Target: Tellurite resistance protein TerB (the sequence may be one domain of it), numbered from the first residue shown: MFKFFKKKTAAAKVTLHKVENRDLMEAIVAGAILIAYADGDCSPEELLKLQDIIESNDNLKHFGSEIGTTIDKYSAMYESGKRIAKMKLMKELADVSADEEQKIEAFIIAIEIADADGEIDEQELAVLKEIGKQFGLNPDSYI
Starting binder, a nanobody, numbered sequentially along the chain shown: DVQLVESGGGLVQPGGSLRLSCAASESIVSTNSMAWYRQGPGEQRELVAVIFIAGGTLYADSVKGRFTISRDNAKNMVYLLMSNLRPEDTAVYYCNRLFRRPWGQGTQVTVSS

The structures here are predicted, and the judgments about binding are computed from them; neither has been measured.

The first round makes the edit L to H at position 98, in CDR3. It is expected to reduce affinity greatly. In the parent sequence, binder L98 rests against target D72, a helix residue. With histidine there, the model no longer settles on a trustworthy placement of the binder, so no new contacts can be read. A likely reason is that the polar ring is a poor substitute for a greasy leucine. L98 stays.

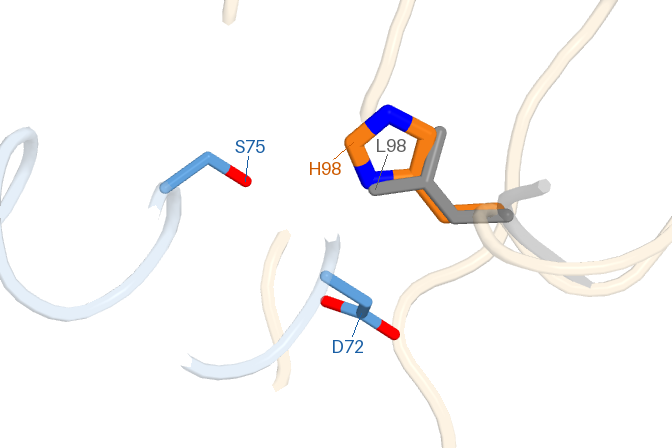
The L98H edit, with the old side chain in gray, the new one in orange and target residues D72 and S75 in blue; the variant is laid onto the earlier design's pose. Only one of the repeated predictions is pictured each time, with dashes for its possible hydrogen bonds; the text follows the consensus of the predictions, so the two can differ.

Round two takes S to R at position 33, in CDR1. This edit is predicted to destabilize the complex severely. Binder S33 hydrogen-bonds to target D72, the same acid that L98 touches. Arginine could in principle pair with that acid, yet the predicted placement becomes unreliable. Size is the plausible problem, since arginine is far bulkier than serine. The parent sequence keeps S33.

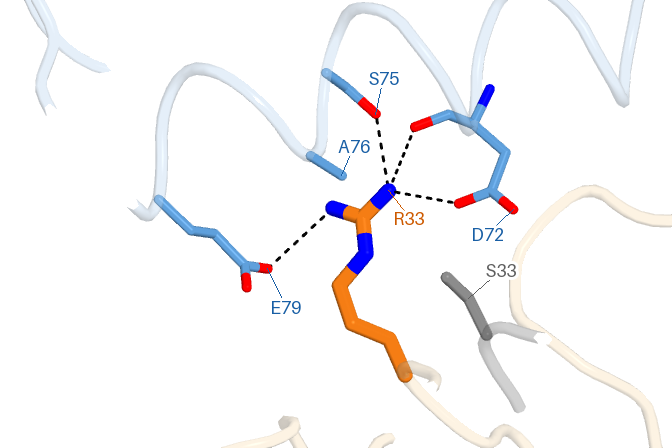
The S33R edit, shown with target residues D72, S75, A76 and E79.

The edit in round three is R to K at position 101, in CDR3. It is expected to reduce affinity by a wide margin. Binder R101 forms salt bridges with target D52 and E55. Lysine keeps the positive charge, but the model loses confidence in where the binder sits. Charge alone therefore seems not to be enough here, perhaps because lysine has a smaller charged group with which to serve two acids. R101 remains.

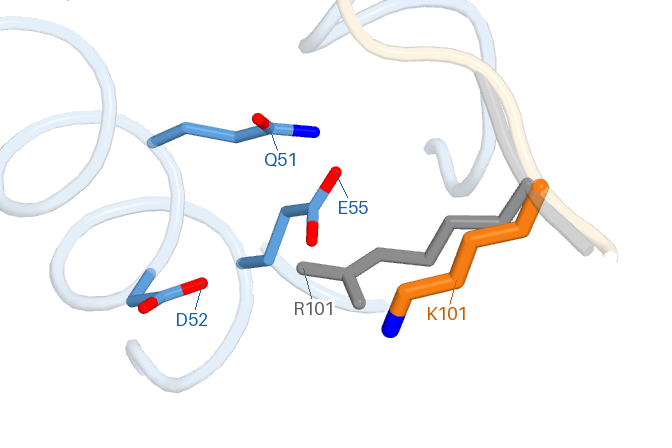
The R101K edit beside target residues Q51, D52 and E55, with the variant laid onto the earlier design's pose.

Round four changes Y to K at position 59, in CDR2. Predicted affinity is essentially unchanged. Binder Y59 only grazes target P44, and K59 does the same. A side chain with so little contact probably has little to lose. With no gain to show, the edit is not carried forward.

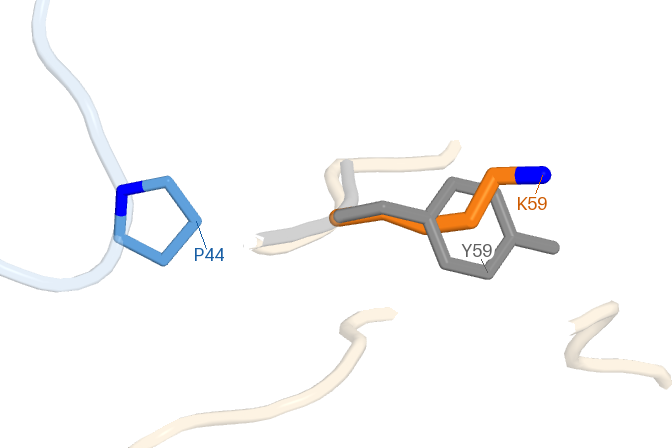
The Y59K edit near target residue P44.

Round five pairs two CDR2 edits, F to Y at position 52 and L to K at position 58. Together they are expected to enhance affinity, and both enter the parent sequence. Binder Y52 keeps the contacts F52 had, against target A76 and E79. The larger change is at 58, where leucine lay against target P44 and E79. K58 still does, and adds salt bridges to D41 and E79 and a hydrogen bond to the backbone of C42. A positive charge facing two acids is a reasonable explanation, though this round cannot divide the credit between the two edits.

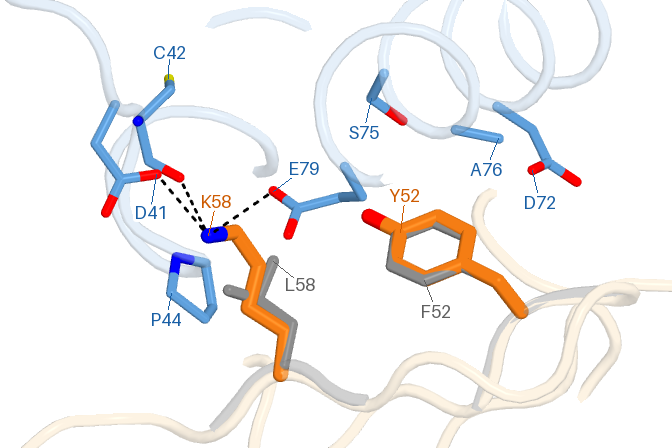
The F52Y and L58K edits, shown with target residues D41, C42, P44, D72, S75, A76 and E79.

Round six tests K to M at position 58. The edit is predicted to destabilize the complex. M58 holds on to target P44 but gives up the salt bridges to D41 and E79 and the hydrogen bond at C42. The whole pose also shifts: binder S33 loses its hydrogen bond to D72, L98 leaves D72 and Y52 leaves A76. New contacts from binder Y37 and F99 to target L48, and from binder V50 to P44, do not make up for this. Methionine has no charge to offer the acids, which probably accounts for much of the loss. K58 stays.

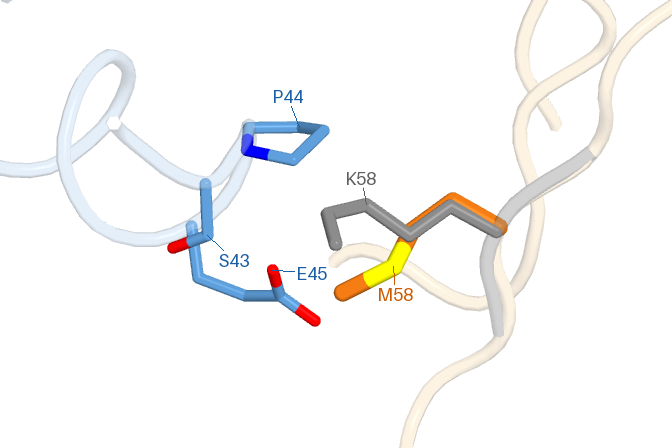
The K58M edit near target residues S43, P44 and E45, with the old binder laid onto the new pose.

Round seven combines Y to F at position 52 with L to W at position 98. The pair is expected to reduce affinity drastically, and the model no longer gives a dependable pose. Before the edits, binder Y52 touches target A76 and E79, while L98 touches D72. Phenylalanine was already present at 52 in the starting binder, which casts some suspicion on the bulky tryptophan, but the two edits were not tested apart in this background. Neither is kept.

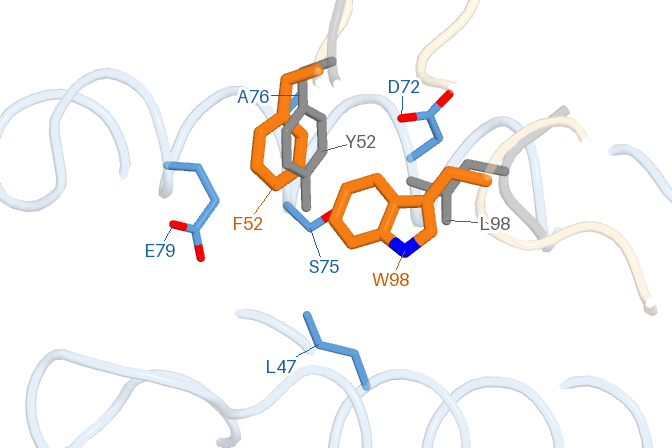
The Y52F and L98W edits, shown with target residues L47, D72, S75, A76 and E79.

In round eight, position 59 goes from Y to R. This edit is expected to reduce affinity. The contacts do not say why: R59 brushes target P44 just as Y59 does, and binder D61 even gains a backbone hydrogen bond to target E45. Lysine at the same position was neutral, so positive charge by itself is not a convincing culprit. Y59 is retained.

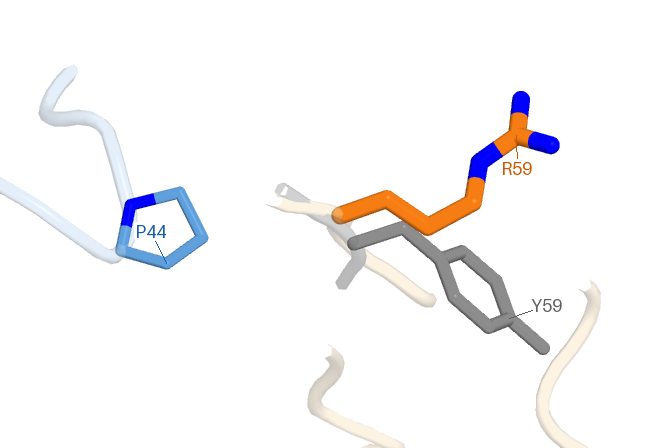
The Y59R edit near target residue P44.

Round nine returns to position 58 with K to V. The complex is predicted to be destabilized. As with methionine, the side chain keeps only target P44, losing both salt bridges and the hydrogen bond to the C42 backbone. The pose shifts in the same way too, with contacts from binder S33 and L98 to D72 disappearing. Two different uncharged side chains thus give the same result, which supports the inference that the charge of K58 matters. The parent sequence is unchanged.

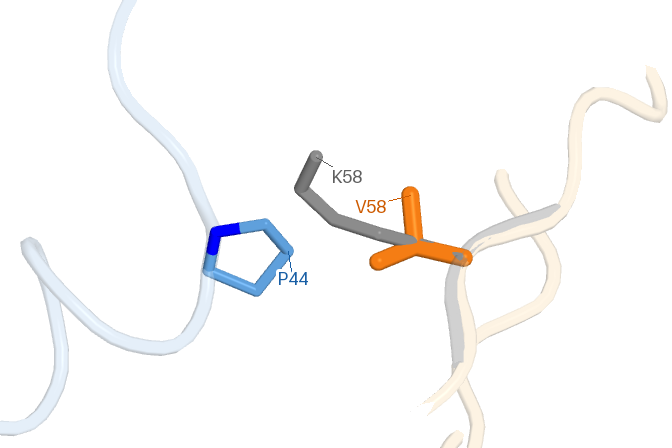
The K58V edit near target residue P44, with the old binder laid onto the new pose.

Round ten puts K in place of L at position 98. It is expected to reduce affinity very strongly. Leucine's neighbor is target D72, so a positive charge might look attractive on paper, yet the binder can no longer be placed reliably. Histidine fared just as badly here, and a setting that favors a nonpolar side chain would fit both results. L98 stays in place.

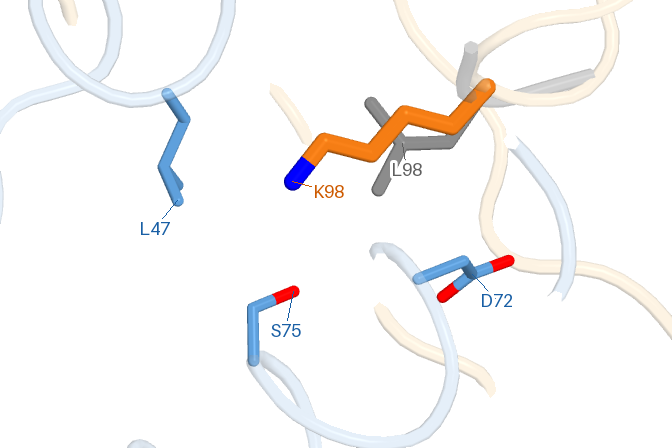
The L98K edit beside target residues L47, D72 and S75, with the variant laid onto the earlier design's pose.

Round eleven is Y to R at position 52, and it is predicted to destabilize the complex heavily. R52 does form a salt bridge with target E79, but it loses A76, and binder K58 loses its own salt bridge and packing with E79 along with its hydrogen bond to the C42 backbone. The likely lesson is that two positive side chains are competing for one acid, so the new bond replaces an old one. Y52 is kept.

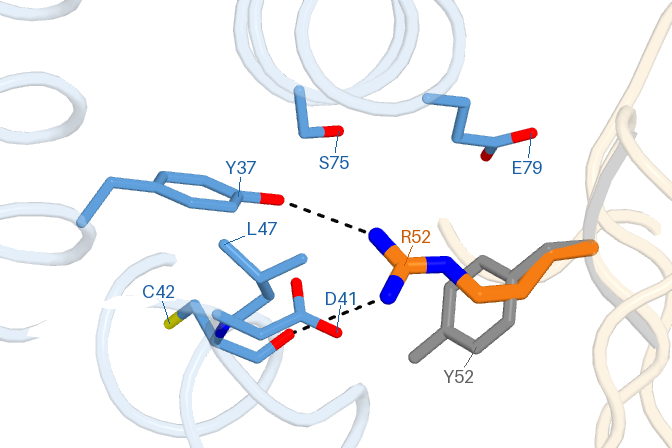
The Y52R edit with target residues Y37, D41, C42, L47, S75 and E79, with the old binder laid onto the new pose.

Round twelve edits G to T at position 56, in CDR2. This is expected to enhance affinity, and T56 joins the parent sequence. Glycine had no lasting contact with the target, and threonine makes only a marginal one, to E79. The clearer change is nearby, where binder Y52 gains a hydrogen bond and packing with target S75. Threonine may help indirectly by favoring a loop shape that suits Y52, though the contacts cannot prove it.

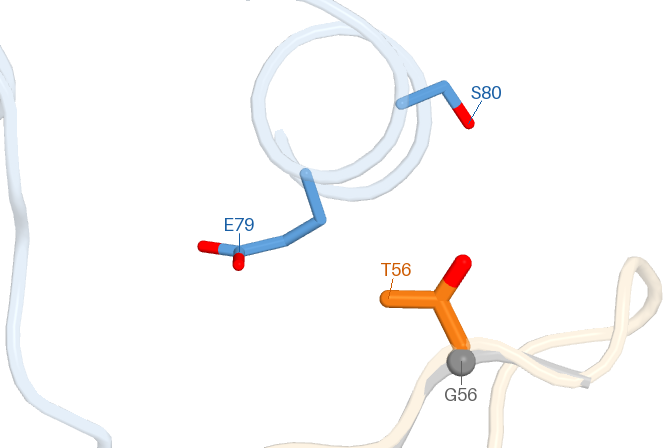
The G56T edit near target residues E79 and S80.

Round thirteen joins Y to K at position 52 with R to T at position 101. The two together are predicted to destabilize the complex profoundly, leaving no reliable pose. At stake are binder Y52's contacts with target S75, A76 and E79, and R101's salt bridges with D52 and E55. Threonine cannot carry the charge those salt bridges need, and lysine lacks tyrosine's aromatic ring, but the share of each edit in the loss is unknown. Both are dropped.

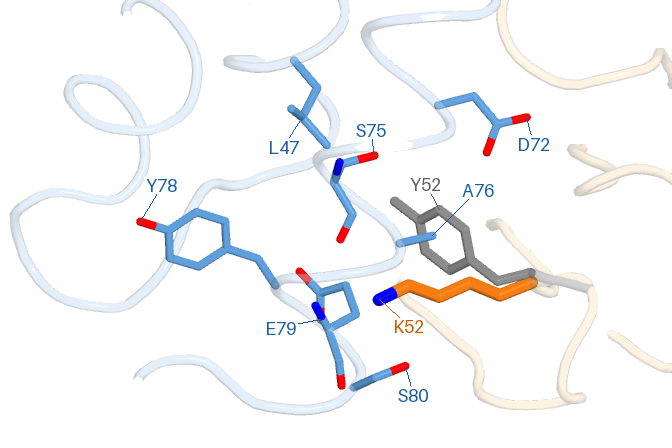
The Y52K edit, shown with target residues L47, D72, S75, A76, Y78, E79 and S80, with the variant laid onto the earlier design's pose.

Round fourteen changes F to L at position 99, in CDR3. It is expected to enhance affinity, and L99 is carried forward. On contacts alone this is surprising. L99 keeps the backbone hydrogen bond to target Q51 and its packing with Q51, G68 and I71, but gives up L47 and D72. Hydrogen bonds from binder Y52 to S75 and from K58 to the C42 backbone also go, as does K58's packing with E79. In return, binder R100 reaches T69, and D61 gains a backbone hydrogen bond to E45, although those two acids sit close together with like charges. The smaller leucine may simply fit better, but the contact changes do not settle the matter.

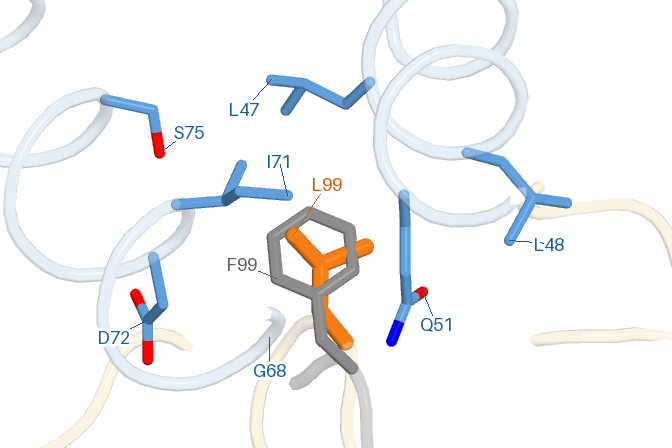
The F99L edit with target residues L47, L48, Q51, G68, I71, D72 and S75.

Round fifteen makes the edit V to I at position 50, in CDR2. Predicted affinity stays about level. I50 rests on target P44 as V50 did, and although the hydrogen bonds from Y52 to S75 and from K58 to the C42 backbone return, they bring no clear benefit. The two side chains are both nonpolar and close in size, which fits a neutral result. V50 stays.

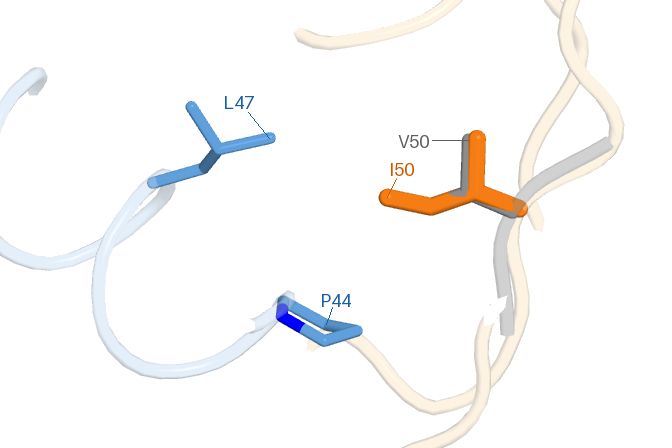
The V50I edit near target residues P44 and L47.

The best design is therefore the parent sequence from round fourteen, carrying F52Y, G56T, L58K and F99L. Its affinity is predicted to be far better than that of the starting binder.

Final binder: DVQLVESGGGLVQPGGSLRLSCAASESIVSTNSMAWYRQGPGEQRELVAVIYIAGTTKYADSVKGRFTISRDNAKNMVYLLMSNLRPEDTAVYYCNRLLRRPWGQGTQVTVSS

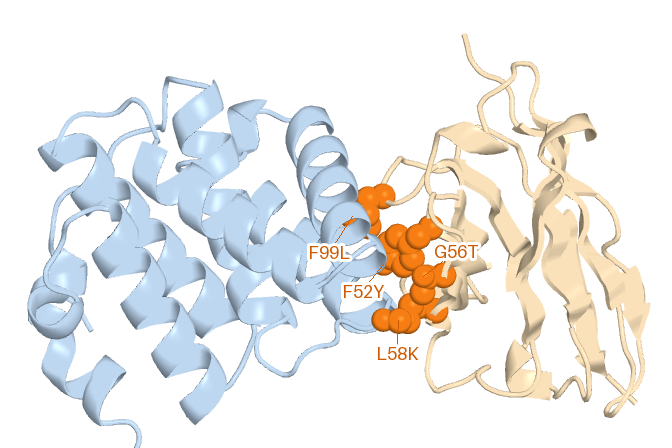
The whole final complex, with the target in pale blue, the binder in pale orange and the side chains that differ from the start as orange spheres.

For this target, the predictions favor a binder that meets a patch of acids and small helix residues with a few well-placed side chains. Position 58 wants a positive charge for target D41 and E79; lysine does this while still resting on P44, and neither methionine nor valine replaces it. Position 52 favors an aromatic side chain against S75, A76 and E79. Arginine there fares badly, apparently by taking E79 from K58, while lysine was tried only alongside another edit.

Near D72, the predictions favor restraint. Position 33 suits a small polar serine, not arginine. Position 98 suits leucine; histidine and lysine both fail, and tryptophan is doubtful, having been tested only in a pair. At position 99, leucine is preferred to phenylalanine against Q51, G68 and I71, for reasons the contacts leave open. Arginine is the safer choice at 101, since lysine alone fails there, although its salt bridges with D52 and E55 are not among the contacts listed for the final design.

The edges are more forgiving, within limits. Position 50 accepts valine or isoleucine against P44, and position 59 tolerates lysine but not arginine. Threonine at 56 helps despite hardly touching the target. The main thing to avoid is adding positive charge merely because an acid is near: it pays at 58, but not at 33, 52 or 98.